A surface that mixes aromatic rings with charged and polar groups poses a double problem. A binder has to cover the rings, yet every polar group it buries along the way loses contact with water and needs a new partner. The site considered here, on the HmuY protein from Roseivirga, is such a surface: tyrosine-rich strands lie among loops carrying aspartate, asparagine, lysine and arginine.

The target sequence is: MRKTYLLTLAVMMLAVVACSEDDPQPVALEVKSESNFEAPGDVYDYTTQPPTLVQENDYQYYDFSTNSEVSATGDWDIAIKGTTIITNGGINGDGGVQATTVAAIFDELDEVPASATFAADAEAALAINKNTDFANRWYSYANGIISPVPGRVVLIKDTEGNYVKLEIQCYYRDCPTEPTAGSDNGIYTFRYVYQPDGSMQFDFTGN

The starting design, a minibinder of 71 residues, is: SEEAKEAIREFIREKKEELRKIYQKEVERILSSSDSYSERVKNNNLRIAYEQEQDLMKILDKIEADFLANN

Backbone model:
Amino acid sequence: MRKTYLLTLAVMMLAVVACSEDDPQPVALEVKSESNFEAPGDVYDYTTQPPTLVQENDYQYYDFSTNSEVSATGDWDIAIKGTTIITNGGINGDGGVQATTVAAIFDELDEVPASATFAADAEAALAINKNTDFANRWYSYANGIISPVPGRVVLIKDTEGNYVKLEIQCYYRDCPTEPTAGSDNGIYTFRYVYQPDGSMQFDFTGN
Amino acid sequence: SEEAKEAIREFIREKKEELRKIYQKEVERILSSSDSYSERVKNNNLRIAYEQEQDLMKILDKIEADFLANN
């Protein structure tokens, strides 16, 4: 009786292994996030007109494939300082990174739209634009407050040629619902989906 | 026409002066804000105001340049 149970269990385990399908299955991509990513802007002396640069701060560099901040000599995708977001491409790097901004709801955007027109960083024309051109700017400025524009998603083709959808959610420490003039600014909260297989899809990977 | 070109230059000049006044007022507001705000927060608010003014100035320059090139 004991030998019969052991043999039966071993056969069942071997049968389970032998009957396993080896077909790859799509894996749902997860939303990654960063909270309180500190990227303070340069410091100026405002007693002069125009203001005089006093301290030039470093960019803070980010790699979507590793979900982490990296060094300027690393395999960075974007870098942030104040309201400025640069890509590792064009005039700002050799990484071939391109980006664009689209009107979309982040949670409903399951693929790179056919209408998306990616660009590299150029002189006076950043791919992740911060000027008042609403089609290309990720934020609005009103009454001293920086607010991400609702329904504005940043699309990025990273250093590996892989696609990212990015939503900037906050520009203030701890992402307050109603930031004020006293809120600690230049501190980002963002979320993204990284597609590691090179396809333009944001829901599944491994096809 | 030269009359249209002169009108756009005057319009842009007037808008730039309005932006400078808005910027100056915002600087005064930030500098007079509560003493409880940290120096870092005040400096960041001043930088945001300056960058916004500069971005709007660049847009006005582009509007003017495009008009003058096409007329």
């Amino acid at each position: 009786m004991r030998k019969t149970y052991l043999l039966t269990l071993a056969v069942m385990m071997l049968a389970v292994v032998a009957c396993s399908e080896d077909d790859p299955q799509p894996v749902a991509l997860e939303v990654k996030s960063e909270s309180n990513f500190e990227a303070p802007g340069d410091v100026y002396d405002y007693t002069t007109q125009p203001p005089t640069l006093v301290q030039e701060n470093d960019y803070q560099y980010y790699d979507f494939s590793t979900n982490s901040e990296v060094s300027a000599t690393g395999d960075w995708d974007i870098a942030i300082k104040g309201t400025t977001i640069i890509t590792n491409g064009g005039i700002n790097g050799d990484g071939g990174v391109q980006a664009t901004t689209v009107a979309a709801i982040f949670d409903e955007l399951d693929e790179v739209p056919a209408s998306a027109t990616f660009a590299a960083d150029a002189e006076a024309a950043l791919a992740i634009n911060k000027n008042t051109d609403f089609a290309n700017r990720w934020y609005s400025y009103a009454n001293g407050i920086i607010s991400p524009v609702p329904g504005r998603v940043v699309l990025i083709k990273d250093t590996e040629g892989n696609y990212v959808k990015l939503e900037i959610q906050c520009y203030y420490r701890d992402c307050p619902t109603e930031p004020t003039a006293g809120s600690d600014n230049g501190i980002y909260t963002f979320r993204y989906v990284y597609q590691p297989d090179g396809s333009m899809q944001f829901d599944f990977t491994g096809n | 026409s030269e009359e249209a070109k002169e009108a756009i230059r005057e319009f842009i000049r007037e808008k730039k002066e309005e932006l400078r006044k808005i910027y100056q007022k915002e600087v005064e507001r930030i500098l007079s804000s509560s003493d409880s705000y940290s120096e870092r927060v005040k400096n960041n608010n001043l930088r945001i105001a300056y960058e916004q003014e500069q971005d709007l100035m660049k847009i006005l320059d582009k509007i003017e340049a495009d008009f003058l090139a096409n007329n």

All structures and binding effects described here are computed predictions, and none has been measured.

At the start, the binder meets the target mainly through helix 2. Near one end, binder Arg40 forms a salt bridge with target Asp184. In the middle, binder Ile48 rests against target Tyr141, Ile146 and Asn185, and farther along, binder Glu51 and Asp55 both pair with target Lys130. Each mutant is made from, and compared with, the best design so far, called the parent. Substitutions always refer to the binder.

The first mutant combines Y23W in helix 1 with E51H in helix 2, and predicted binding is weaker. In the parent, Tyr23 only grazes target Tyr46, Gln49 and Pro51, while Glu51 hydrogen-bonds to target Thr83 besides pairing with Lys130. The mutant cannot be placed reliably on the target, so its contacts are unknown. A mostly neutral histidine would give up the salt bridge, but the bulkier tryptophan may also contribute. Neither substitution is kept.

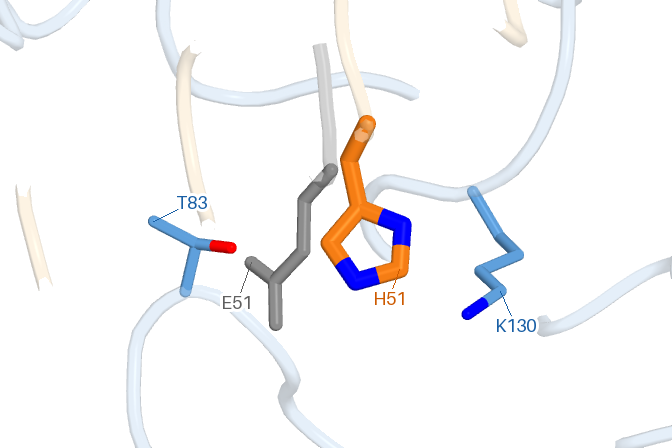
E51H is shown beside target Thr83 and Lys130, with the old side chain in gray, the new one in orange and target residues in blue. Here and below, any dashes link polar atoms that lie close in one sampled model; the text follows the consensus of the predictions, so the two can differ.

R40K, in helix 2, leaves predicted binding about the same. The arginine's salt bridge with target Asp184 gives way to a glancing contact from lysine, and binder Arg47 loses its contact with target Asp42. This suggests that the bridge adds little, as is common for ion pairs that must compete with water. The parent retains Arg40.

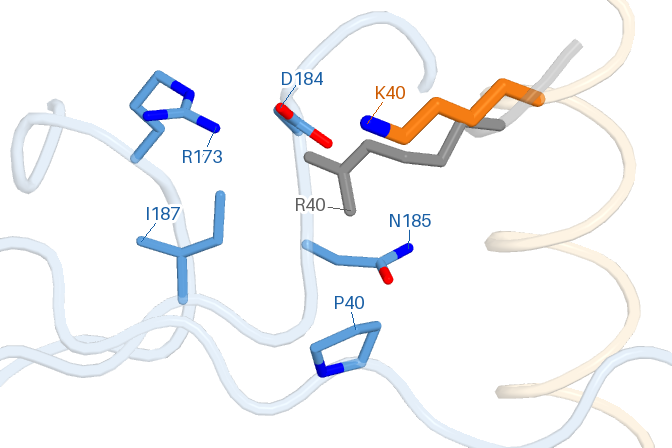
R40K is shown with target Asp184, Arg173 and Asn185.

With V27K, in helix 1, the modelled interface improves. Val27 has no lasting contact with the target, whereas Lys27 hydrogen-bonds to the backbone of target Tyr46. The likely advantage is reach: a long, flexible side chain ending in a donor can find a backbone carbonyl that a short, nonpolar one cannot use. Binder Arg47 again loses its contact with target Asp42, which does not prevent the gain. This mutant becomes the parent.

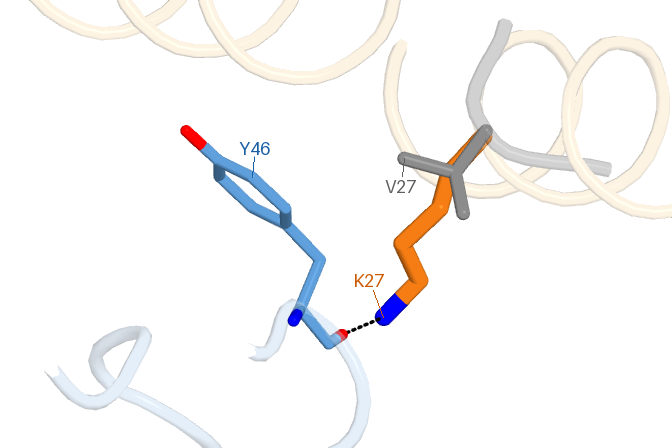
V27K is shown next to target Tyr46.

Q52H, in helix 2, brings a predicted gain. Gln52 lies against target Phe134 and Tyr141 and hydrogen-bonds to target Arg137. His52 keeps both aromatic neighbours and gives up the hydrogen bond. Elsewhere, binder Lys27 now also leans on target Tyr46, and binder Val41 loses a contact with target Asp184. A flat ring plausibly suits this aromatic patch better than a flexible amide does, enough to outweigh the missing bond. His52 is carried forward with Lys27.

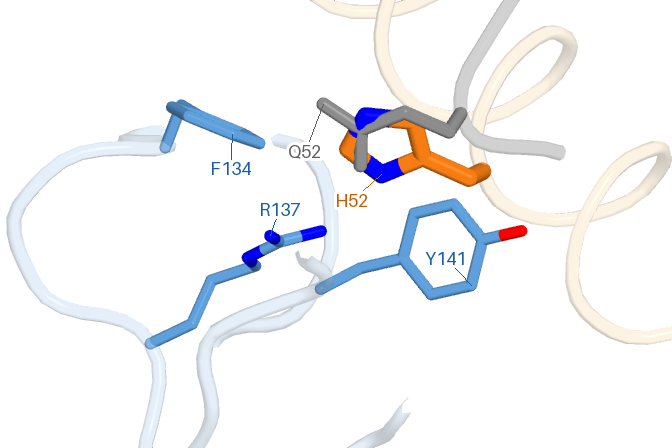
Q52H is shown among target Phe134, Arg137 and Tyr141.

The next mutant, V41F in helix 2, is far inferior by the score. Val41 sits against Gly182 in a target loop, and phenylalanine touches both Gly182 and Asp184. Meanwhile, hydrogen bonds disappear between binder Asn43 and the backbone of target Tyr44, and between binder Glu51 and target Thr83. One reading is that the large ring fits only by shifting the helix, so a local contact is gained at the expense of others along the interface. Val41 stays.

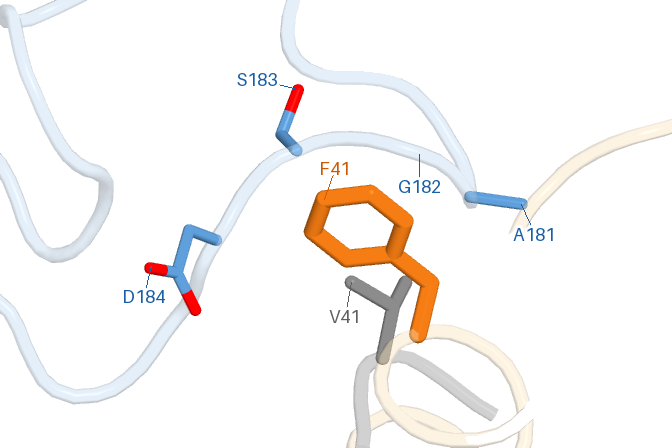
V41F is shown against the target loop from Ala181 to Asp184.

When R40K and I48G are made together in helix 2, the modelled interface deteriorates sharply. No dependable bound arrangement emerges. In the parent, Arg40 pairs with target Asp184, and Ile48 covers target Tyr141, Ile146 and Asn185. Since R40K alone has little effect on an earlier parent, suspicion falls mainly on I48G, although it is not tested alone. Glycine both removes the hydrophobic side chain and tends to destabilize a helix. The mutant is discarded.

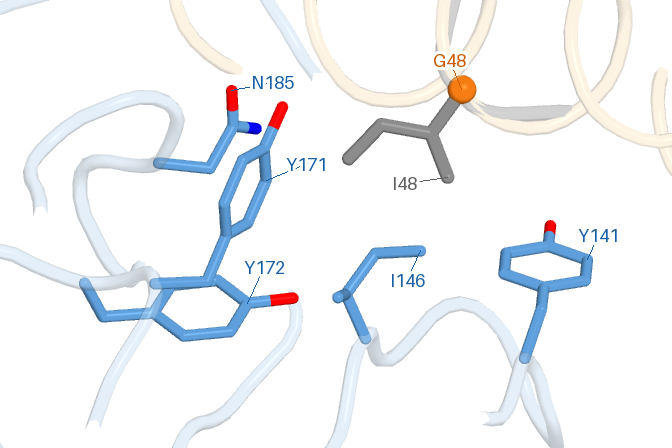
I48G, overlaid on the parent's pose, is shown with target Tyr141, Ile146, Tyr171, Tyr172 and Asn185.

K62L, late in helix 2, produces neither a clear predicted gain nor a loss. Lys62 rests on target Thr132, which leucine merely brushes. Because both the charge and much of the contact can go with little effect, this position appears to be peripheral. The parent is unchanged.

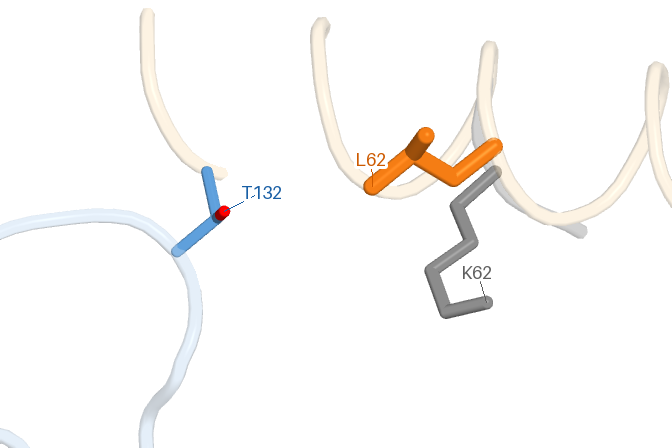
K62L is shown near target Thr132, with the parent overlaid on the mutant's pose.

Combining Y50R and E51L in the middle of helix 2 gives a large predicted loss. The parent's Tyr50 nestles against target Tyr44, Tyr46 and Pro51, and its Glu51 hydrogen-bonds to target Thr83. The mutant's placement is too uncertain for contacts to be read. Chemically, it puts a charge where a ring meets other rings, and a hydrocarbon where a hydrogen bond is made. Either mismatch could be responsible, and both substitutions are dropped.

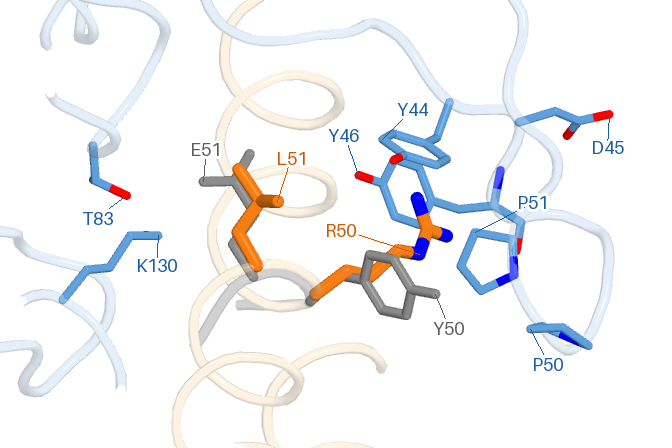
Y50R and E51L, overlaid on the parent's pose, are shown with target Tyr44, Tyr46, Pro51, Thr83 and Lys130.

After N45H, in helix 2, predicted binding is much weaker. Asn45 hydrogen-bonds to the backbone of target Ala181, and with histidine there the model finds no convincing complex. Histidine can also donate a hydrogen bond, but it is larger and holds its donor in a different place. A backbone partner has little freedom to adjust, so the small amide probably supplies a geometry that the ring cannot. Asn45 remains.

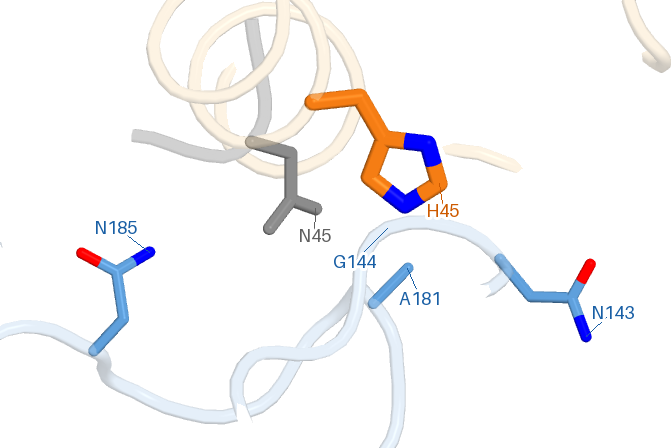
N45H is shown with target Asn143, Gly144, Ala181 and Asn185.

A mutant carrying I30A in helix 1 and D55K in helix 2 is markedly inferior by the score. Neither residue at position 30 contacts the target consistently. Asp55 forms a salt bridge with target Lys130, touches Asn131 and hydrogen-bonds to Tyr139. Lys55 still bonds to Tyr139, but lies against target Thr132 and Phe134, near the positive charge of Arg137. Binder Glu51 also loses its bond to target Thr83, while binder Arg47 gains contact with target Tyr44. Trading attraction for repulsion is a likely cause, though I30A could disturb the binder's own packing. Neither is adopted.

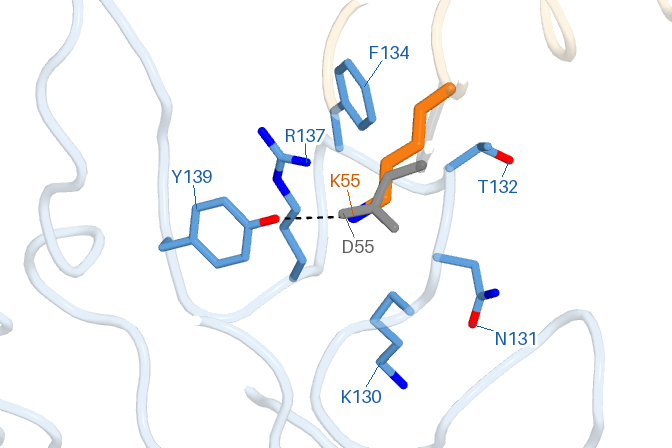
D55K is shown among target Lys130, Asn131, Thr132, Phe134, Arg137 and Tyr139.

H52Y and L56T, one turn apart on helix 2, together make predicted binding stronger. His52 contacts target Phe134 and Tyr141, whereas Tyr52 lies against Arg137, Tyr139 and Tyr141. Thr56 preserves the leucine's contact with target Phe134 and adds a hydrogen bond to Arg137. The target arginine thus receives both a ring to rest against and a polar partner, which may explain the gain, although the credit cannot be divided between the substitutions. Both pass into the new parent.

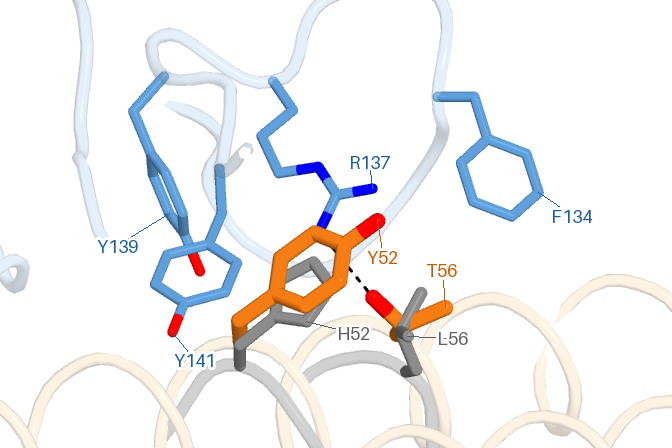
H52Y and L56T are shown with target Phe134, Arg137, Tyr139 and Tyr141.

Y52F is roughly level with this parent by the score. Phe52 contacts the same target residues as Tyr52, namely Arg137, Tyr139 and Tyr141. The two side chains differ only by a hydroxyl, so the comparison suggests that the ring does the work at this position. The parent keeps Tyr52.

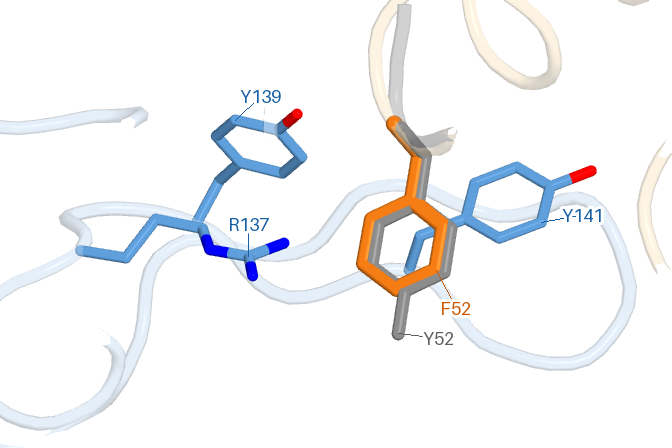
Y52F is shown beside target Arg137, Tyr139 and Tyr141.

With E51P, the modelled interface deteriorates severely. The parent's Glu51 hydrogen-bonds to target Thr83, and the mutant has no trustworthy pose to compare. Proline cannot make that side-chain bond, and it also lacks the backbone NH needed in the middle of a helix. The result may therefore reflect a distorted helix 2 as much as a missing carboxylate. Glu51 is retained.

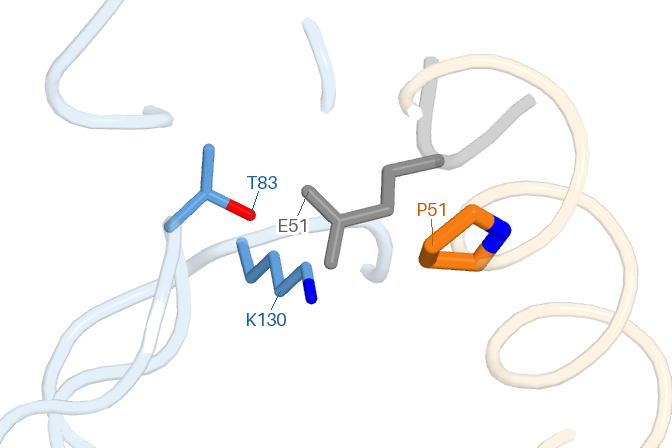
E51P is shown with target Thr83 and Lys130.

L46V and D55V, both in helix 2, cause a large predicted loss. In the parent, Leu46 touches target Tyr46, while Asp55 pairs with target Lys130, contacts Asn131 and hydrogen-bonds to Tyr139. How the mutant would sit is unresolved. Valine offers none of the aspartate's polar interactions, has less reach than leucine and, being branched near the backbone, is a poor helix former. These effects cannot be separated here, and the parent stands.

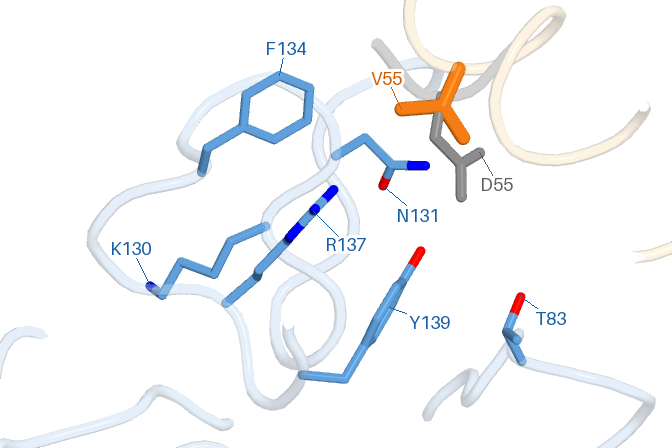
D55V is shown with target Lys130, Asn131, Arg137 and Tyr139.

N43L, in helix 2, makes no appreciable difference to predicted binding. Asn43 hydrogen-bonds to the backbone of target Tyr44 and touches target Tyr46, and leucine keeps only the latter contact. The bond may be worth little, or leucine's hydrophobicity and preference for helices may compensate. The contrast with Asn45 suggests that similar-looking backbone bonds need not matter equally, though the replacements differ. Asn43 is left in place.

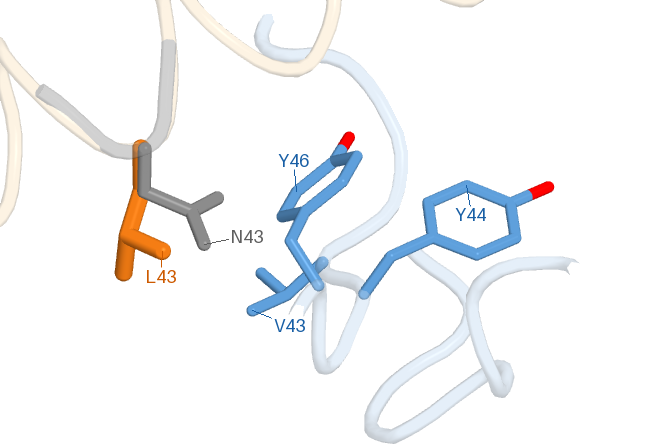
N43L is shown alongside target Val43, Tyr44 and Tyr46.

The best design overall is the one produced by H52Y and L56T, and it differs from the start by V27K, Q52Y and L56T. It is far superior to the starting design by the score, and its interface is predicted with confidence.

Its sequence is: SEEAKEAIREFIREKKEELRKIYQKEKERILSSSDSYSERVKNNNLRIAYEYEQDTMKILDKIEADFLANN

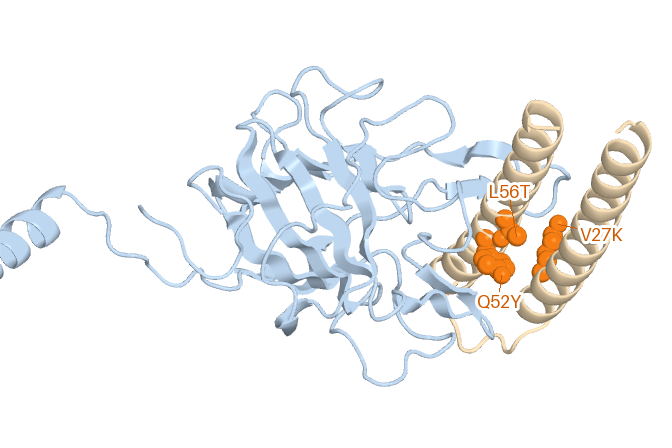
The whole final complex is shown with the target in pale blue, the binder in pale orange and the side chains of V27K, Q52Y and L56T as orange spheres.

For this target, the predictions favor an intact helix 2 whose side chains match the mixed chemistry beneath them. Its nonpolar contacts centre on binder Ile48 against target Tyr141 and Ile146, binder Tyr50 against target Tyr46 and Pro51, and an aromatic ring at position 52, either tyrosine or phenylalanine, against target Arg137, Tyr139 and Tyr141. Around these, they favor a small amide at 45 for the backbone of target Ala181, an acid at 51 for target Thr83, and another at 55 for target Lys130 and Tyr139. Threonine at 56 is favored in company with the ring at 52, and lysine at 27 lets helix 1 reach the backbone of target Tyr46. The case for positions 48, 50, 55 and 56, and much of that for 51, rests on double mutants and is less certain.

Binder positions 40, 43 and 62 tolerate the replacements tried. The predictions disfavor bulky rings at 41 and 45 and proline at 51. Subject to the same caution about double mutants, they also disfavor glycine at 48, a positive charge at 55 near target Arg137, and hydrocarbon side chains in place of the acids at 51 and 55.